# Redesigning a nanobody against a Bacillus transglutaminase-like protein

The target was a transglutaminase-like superfamily protein from Bacillus, possibly a single domain of it: MLKVRVQVFLLLFYIDYLLDKKGLKETCEWIKTKKRKVTQDSVKPEELYKICEIIQTACNKHFLKDKALCLHQSLVGYYILSKNGYNVNMCVGASKVNFTAHAWIEFQERVINDTPDVKEAHNVLFSI

The starting binder was a nanobody (VHH): QVKLQQSGGGLVQPGGSLRLSCAASESISGLYAMGWYRQAPGNQRELVATINNFGRARYADSVKGRFTISRDNAKNTVYLQMNNLEPGDTAVYYCNLAILGWGGSLYYYWGQGTQVTVSS

The two are predicted to dock like this:
Amino acid sequence: MLKVRVQVFLLLFYIDYLLDKKGLKETCEWIKTKKRKVTQDSVKPEELYKICEIIQTACNKHFLKDKALCLHQSLVGYYILSKNGYNVNMCVGASKVNFTAHAWIEFQERVINDTPDVKEAHNVLFSI
Amino acid sequence: QVKLQQSGGGLVQPGGSLRLSCAASESISGLYAMGWYRQAPGNQRELVATINNFGRARYADSVKGRFTISRDNAKNTVYLQMNNLEPGDTAVYYCNLAILGWGGSLYYYWGQGTQVTVSS
Repeated sequence: MLKVRVQVFLLLFYIDYLLDKKGLKETCEWIKTKKRKVTQDSVKPEELYKICEIIQTACNKHFLKDKALCLHQSLVGYYILSKNGYNVNMCVGASKVNFTAHAWIEFQERVINDTPDVKEAHNVLFSI
Repeated sequence: QVKLQQSGGGLVQPGGSLRLSCAASESISGLYAMGWYRQAPGNQRELVATINNFGRARYADSVKGRFTISRDNAKNTVYLQMNNLEPGDTAVYYCNLAILGWGGSLYYYWGQGTQVTVSS
């Protein structure tokens, strides 16, 4: 939706500002305080896949696209979905093969903003 | 530059116990995890256990219930208590520090390695 695209655009700037001014730990803690009551417990995962695709597309076309990698995209998605009553977790993990970082979002134990196999290909280090 | 100094390990009979220690040369701030990987000859290095700066521990399925990771923040040290050891636990154990930087990159530091051998 156009409204979601505008929200992602503005939020990406704000998330980047918070990371720069407050750092990653404090930014994650701030986002966690914005979680709302879970009100969306019967939603089909396919609805969340589409929202996450919109977020990814907006981040890839953003002025900050070179910085807006999986972490920014997952932070934006985590904020939007948690604020709208979806019980999601954001995970950050290390590849089992080459130890590179990856971030993703889970809903009902399912990866919703990436391929399903990222969960098995990584060792989770952080979950919020 | 952070350095990781490992201690512990050695030879033990099946069913025995060992405790590994890993001390960081300085305090670590921000988002990070410390833990243990292991590598047996001919195998890839695999995660055993981690504990992050929030205190959340995670374990490989093969060691759940037998291994416990813990942390002493005052000493910048993590410990791996390994109980009910099996021959399949034989490997070189490497302490790991993973620091999550801005932009999502992980910066890794490794200890020197400690041999653990489980043999009758």

The site combined a helical patch around target Leu24 and Lys25 with strands carrying Val92, Phe99, Ala101 and the stretch from Asn123 to Phe126. All three CDRs and part of the framework touched it. Numbering is sequential along each chain and follows no antibody scheme. All structures and binding effects were computed, not measured.

## Round 1: N53Y, R58W, L100I

In CDR2, Asn53 grazed target Lys25 and Phe126, and Arg58 lay against target Val124. Leu100 in CDR3 contacted target Leu24, Val92 and Phe126. Modeled together, the three changes appeared to impair binding, and the starting design was kept. The variant could not be placed reliably, so no single change could be blamed.

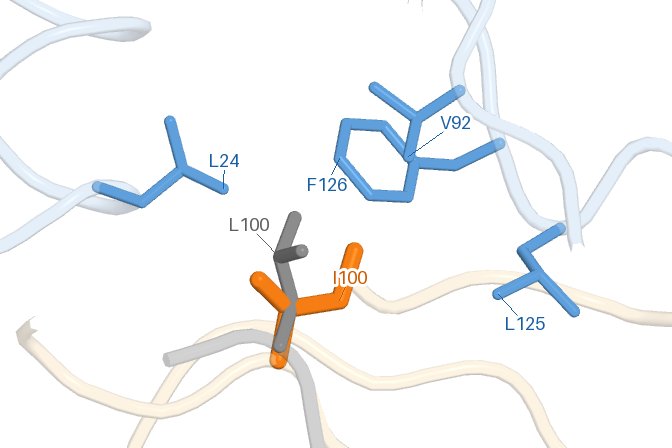
L100I near target Leu24, Val92, Leu125 and Phe126, with the old side chain gray, the new one orange and target residues blue. Only one of the repeated predictions is pictured each time, with dashes for its possible hydrogen bonds; the discussion ignores those that don't recur across predictions.

## Round 2: L31D, F54E, L106V

Leu31 in CDR1 rested on target Leu24, Lys25 and Phe126, while Phe54 in CDR2 brushed Lys25. Leu106 in CDR3 covered target Ala94, Ala101 and Leu125. Predicted association was disfavored relative to the starting design, which stayed. No dependable pose emerged. Adding two charges and shortening a leucine may have removed too much nonpolar surface.

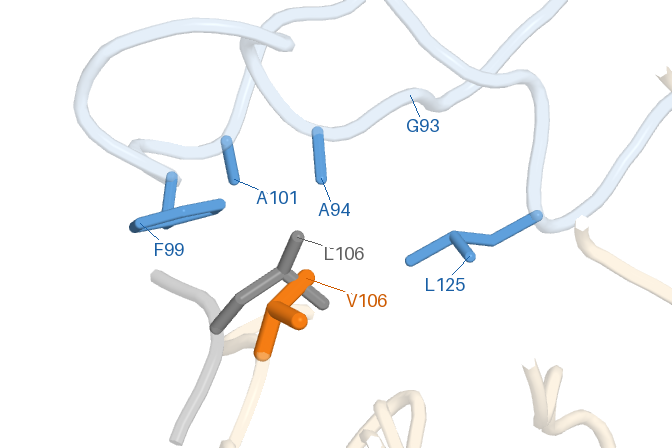
L106V beside target Ala94, Phe99, Ala101 and Leu125.

## Round 3: G104L

Gly104 in CDR3 only skimmed target Leu71 and Ala101. The predicted outcome of G104L was a gain in binding, making this the best design so far. The leucine reached target Leu71, Val92, Ala101 and His102, although binder Trp102 lost contact with target Lys67. It probably filled a largely hydrophobic hollow that glycine had left empty.

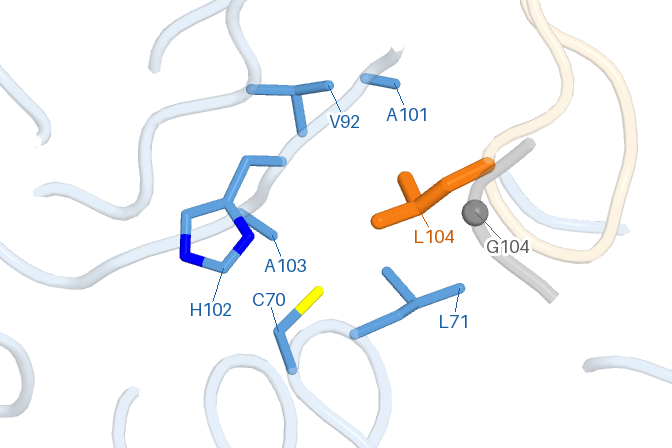
G104L among target Leu71, Val92, Ala101 and His102.

## Round 4: A33Y

Ala33 in CDR1 sat against target Leu125. For A33Y the prediction was a large loss of affinity, and the change was dropped. The complex had no trustworthy model, but a tyrosine ring plausibly did not fit where a methyl group already reached the target.

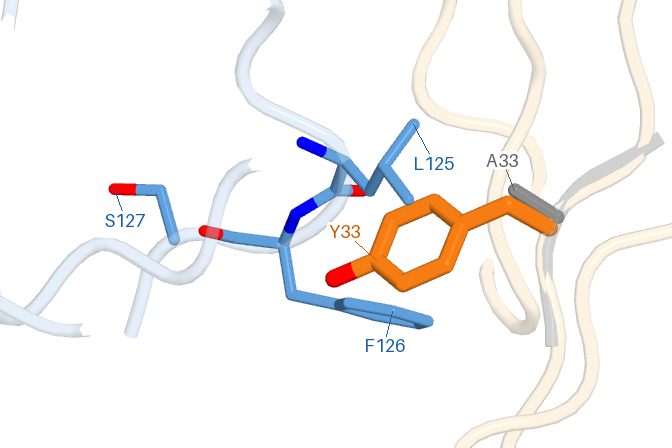
A33Y, laid onto the earlier design's pose, beside target Leu125, Phe126 and Ser127.

## Round 5: Y108R

Tyr108 in CDR3 leaned on target Phe99 and hydrogen-bonded to its backbone. With Y108R, predicted binding was severely compromised, so tyrosine stayed. The pose was uncertain. A long, charged side chain may have been a poor neighbor for the target's aromatic ring.

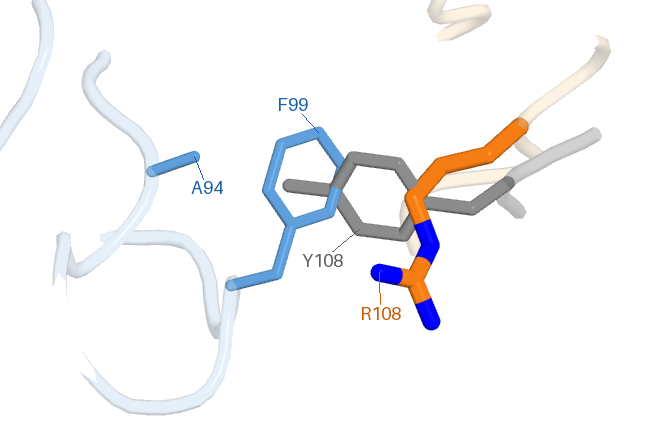
Y108R near target Ala94 and Phe99.

## Round 6: N52P, L100I, Y108N

Asn52 in CDR2 hydrogen-bonded to the backbone of target Leu125 and touched Phe126. Binder Leu100 lay on target Leu24, Val92 and Phe126, and binder Tyr108 on target Phe99. In the model this combination appeared to enhance binding greatly, and all three changes entered the best design so far.

Pro52 gave up the hydrogen bond but still met target Phe126. Ile100 exchanged target Phe126 for Leu125, and Asn108 kept the backbone bond to target Phe99 without the ring contact. Binder Asn53 now settled on target Lys25, and binder Phe54 on target Cys28 and Glu29. Proline may have shaped CDR2 to meet the helix, though no change was isolated.

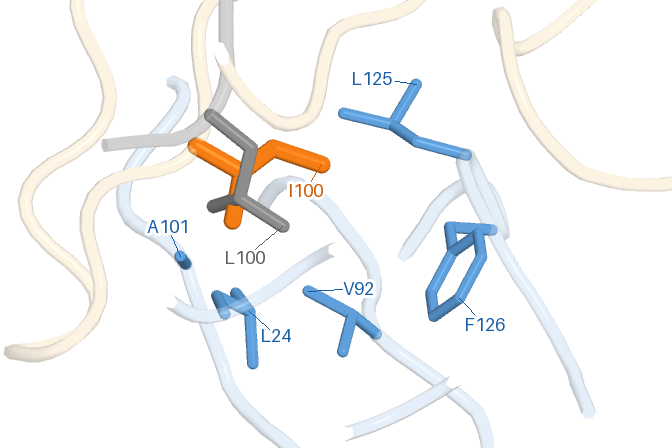
L100I among target Leu24, Val92, Ala101, Leu125 and Phe126.

## Round 7: G30L, N53K, F54Y

Gly30 in CDR1 grazed target Lys25, and binder Asn53 rested on it. Binder Phe54 spanned target Lys25, Cys28, Glu29, Phe126 and Ile128. The variant's predicted association was strongly disfavored relative to the best design so far, and it was discarded. Its placement was unreliable. Possible causes included repulsion between Lys53 and target Lys25, or burial of the Tyr54 hydroxyl.

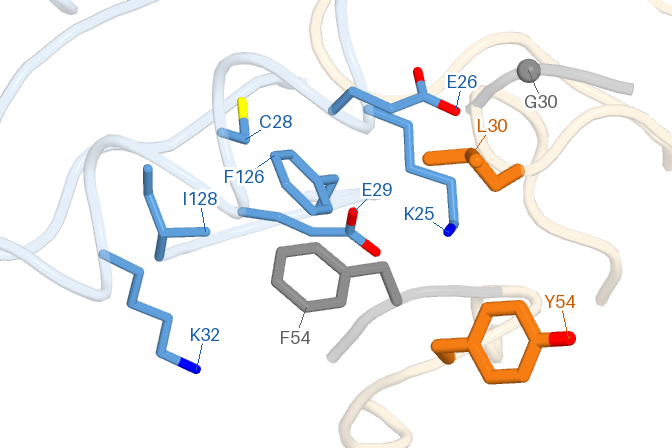
F54Y and G30L, laid onto the earlier design's pose, near target Lys25, Cys28, Glu29, Phe126 and Ile128.

## Round 8: L31R

Binder Leu31 still lay across target Leu24, Lys25 and Phe126. The computed outcome of L31R was a large loss of binding, and leucine was retained. No convincing pose was found. A charge probably suited this greasy patch poorly, which would also fit the aspartate in round 2.

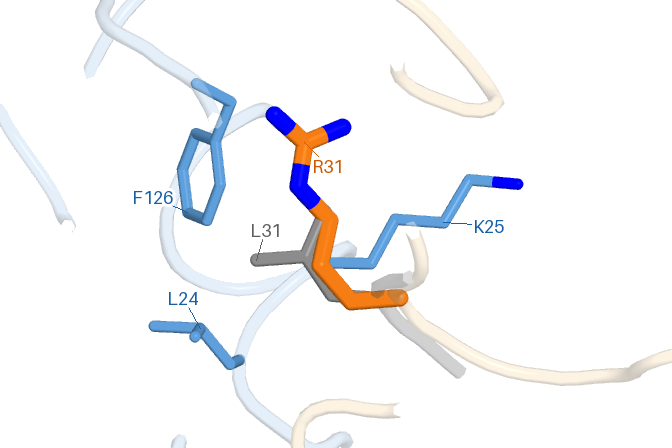
L31R beside target Leu24, Lys25 and Phe126.

## Round 9: G30I

Binder Gly30 had only a glancing contact with target Lys25. The prediction for G30I was a loss of affinity, so glycine stayed. Isoleucine came no closer to gripping that lysine. Binder Phe54 gained target Lys32, while binder Ile100 lost target Val92. The branched residue may have strained CDR1 while burying little.

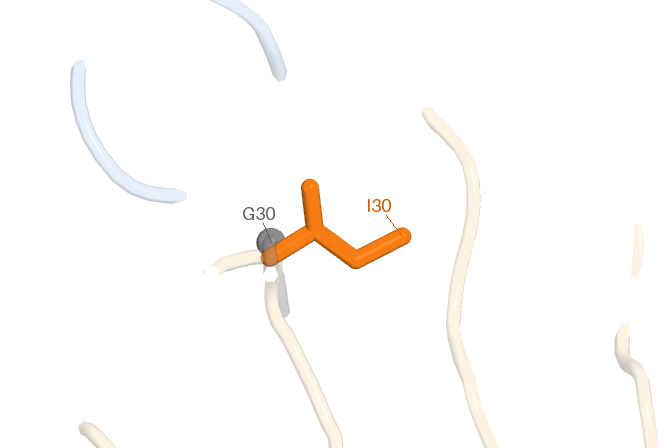
G30I, with no target residue close enough to be drawn.

## Round 10: W102V

Trp102 in CDR3 at this point touched target Leu19, Lys67 and His72. With W102V, binding was expected to improve, and the variant became the best design so far. Valine kept target Leu19 and added Gly23, giving up the other two. A compact side chain perhaps let the loop sit closer to the end of the target helix.

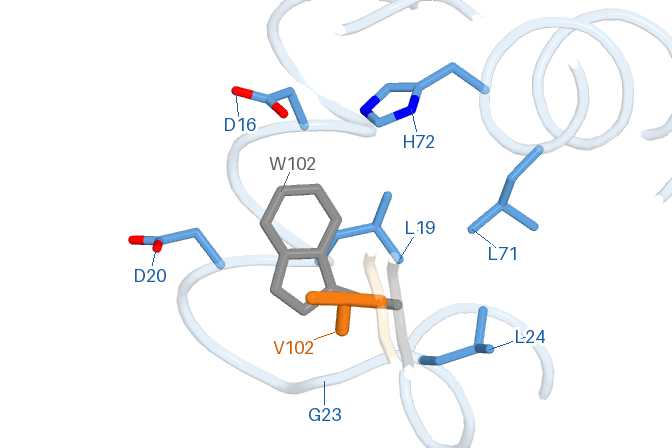
W102V near target Leu19, Gly23, Leu24 and His72.

## Round 11: A57T, R58N, G101P

Ala57 in CDR2 had no lasting target contact. Binder Arg58 lay on target Val124 and now hydrogen-bonded to Ser127, while Gly101 in CDR3 brushed target Leu24. When modeled, these changes appeared to impair binding severely, and none was kept.

Thr57 stayed clear of the target, Pro101 still only brushed Leu24, and Asn58 held Val124 but lost Ser127. Binder Leu104 lost target Val92 and Ala103, and binder Val102 lost target Gly23. New contacts from binder Ala33, Thr50 and Phe54 apparently did not make up for a displaced CDR3.

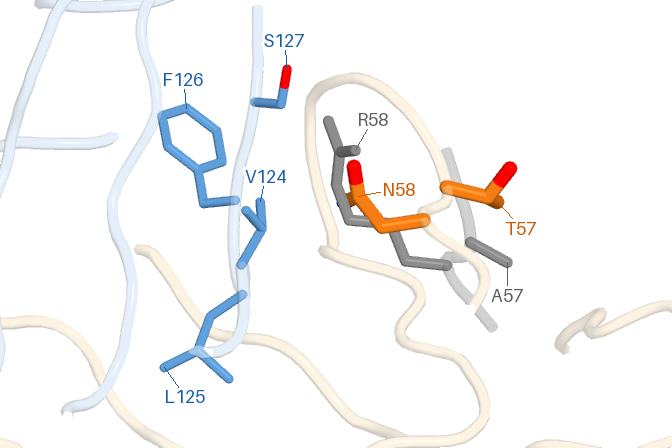
R58N and A57T near target Val124, Leu125, Phe126 and Ser127.

## Round 12: R58N

This round changed only binder Arg58, the partner of target Val124 and Ser127. Predicted association was disfavored relative to the best design so far, so arginine remained. Asparagine kept both interactions, and binder Ala33, Thr50 and Phe54 gained contacts again, while binder Leu104 lost target Ala103. These shifts did not clearly explain the result.

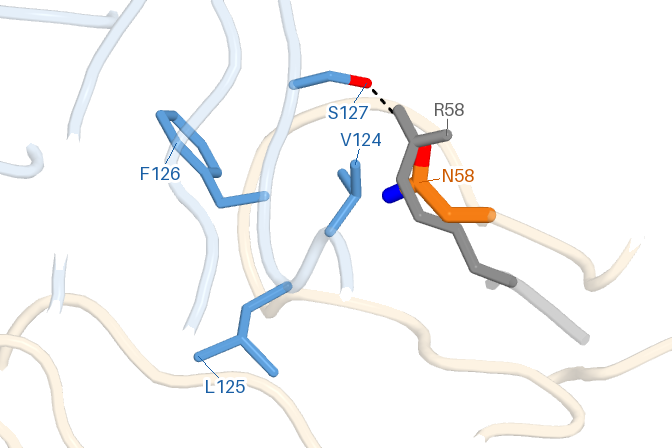
R58N beside target Val124, Leu125, Phe126 and Ser127.

## Round 13: S29P

Ser29 in CDR1 made no steady contact with the target. The predicted outcome of S29P was no real change in binding, and it was not carried forward. Proline also stayed off the target, suggesting that this position lay outside the interface.

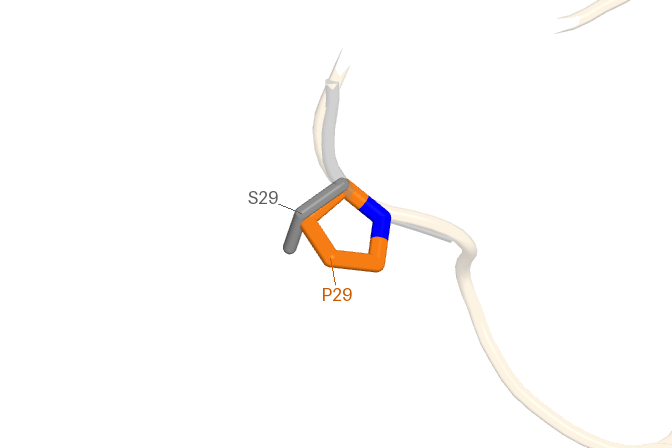
S29P, with no target residue near enough to be drawn.

## Round 14: G101P

Binder Gly101 lightly touched target Leu24. For G101P alone, the prediction was a large loss of affinity, and glycine was kept. Proline merely grazed target Leu24 and Leu71. Binder Ile100 and Leu104 both lost target Val92, and Leu104 also lost Ala103. CDR3 probably needed a backbone shape that proline could not adopt, which could explain much of round 11.

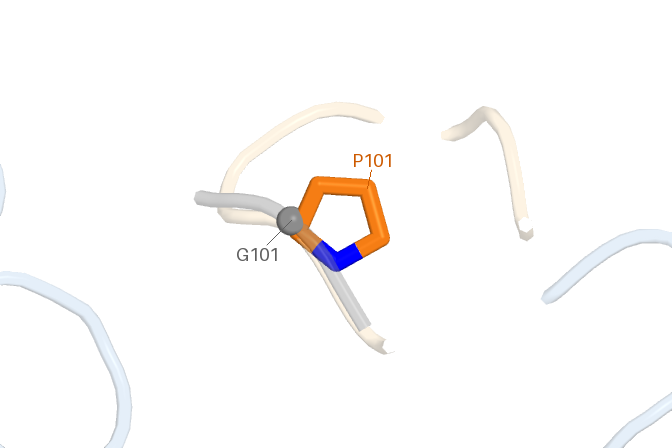
G101P, with no target residue within drawing range.

## Round 15: P52K, L104Y, L106I

Binder Pro52 now only skimmed target Leu125 and Phe126. Binder Leu104 nestled among target Leu71, Val92, Ala101, His102 and Ala103, and binder Leu106 covered target Ala94, Ala101 and Leu125. With these changes, predicted binding was badly compromised, and all were rejected. The binder had no credible placement. Tyrosine may have overfilled the hollow, but either other change could also have been responsible.

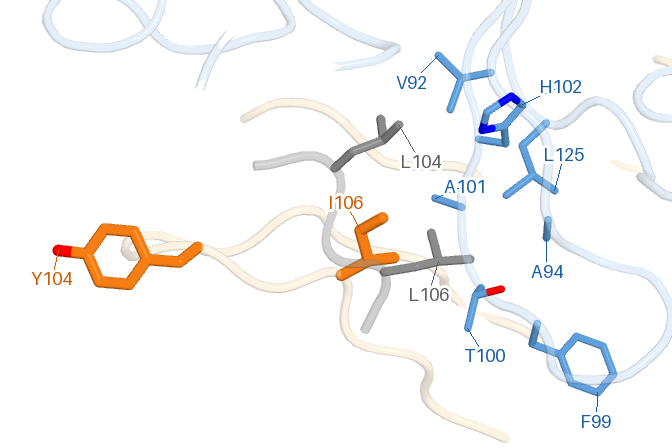
L104Y and L106I, laid onto the earlier design's pose, near target Val92, Ala94, Ala101, His102 and Leu125.

## Round 16: G30D, L31W, V102I

Binder Gly30 brushed target Lys25, and binder Leu31 lay on target Leu24, Lys25 and Phe126. Binder Val102 met target Leu19 and Gly23. The modeled combination appeared to impair binding greatly and was set aside.

Asp30 found no steady partner, Trp31 added target Cys28, and Ile102 lost target Gly23. Binder Asn53, Phe54 and Ile100 lost target Lys25, Ile128 and Val92, respectively. The added bulk may have pushed neighboring loops off the surface.

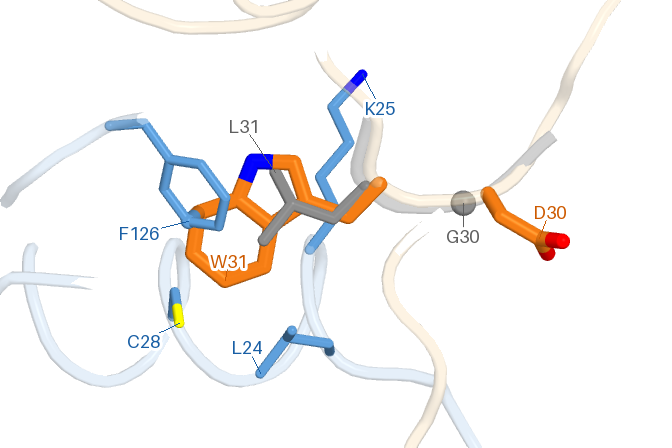
L31W and G30D near target Leu24, Lys25, Cys28 and Phe126.

## Round 17: P52V

Binder Pro52 was in only slight contact with target Leu125 and Phe126. With P52V, predicted association was strongly disfavored relative to the best design so far, and proline stayed. Valine pressed on target Phe126, and binder Ile100 gained target Leu125 and Phe126, but Ile100 and Leu104 both lost target Val92. Proline's value therefore seemed to lie in loop shape more than in direct contact.

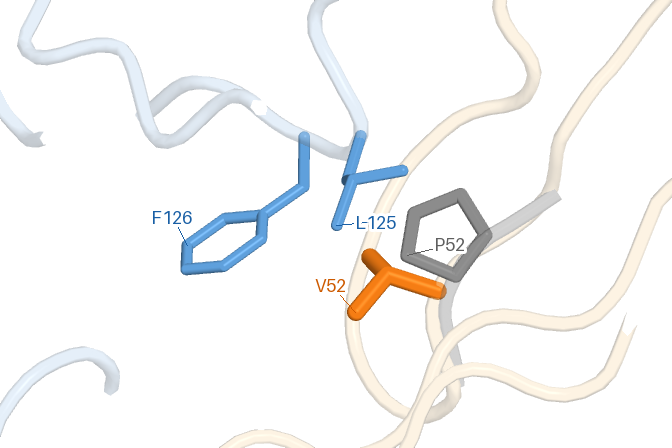
P52V beside target Leu125 and Phe126.

## The final design

The best design overall came from round 10 and carried N52P, L100I, W102V, G104L and Y108N: QVKLQQSGGGLVQPGGSLRLSCAASESISGLYAMGWYRQAPGNQRELVATIPNFGRARYADSVKGRFTISRDNAKNTVYLQMNNLEPGDTAVYYCNLAIIGVGLSLYNYWGQGTQVTVSS

It was predicted to bind far better than the starting design, and its interface was modeled with confidence.

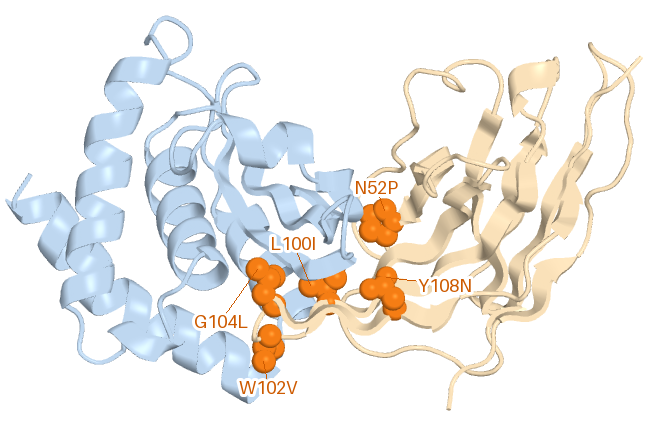
The final complex, with the target pale blue, the binder pale orange and side chains that differ from the start as orange spheres.

## What this target wants from a binder

The predictions favored aliphatic CDR3 side chains of modest size: Leu104 in the hollow by target Leu71 and Val92, Ile100 on target Leu24 and Val92, Val102 by target Leu19 and Gly23, and Leu106 over target Ala94, Ala101 and Leu125. Every variant that lost contact with target Val92 had weaker predicted binding.

On the helical side, they favored nonpolar Leu31 and Phe54 around target Lys25 and Phe126, with Asn53 alongside. Long, polar Arg58 suited target Val124 and Ser127. Framework Tyr37 and Trp110 flanked target Phe99, and framework Leu47 met target Asn123, though these three were never varied.

Binder Gly30, Pro52 and Gly101 were preferred despite little contact, probably for loop shape. The predictions argued against arginine at binder positions 31 and 108, a large ring at 33, branched side chains at 30 and 52, and proline at 101.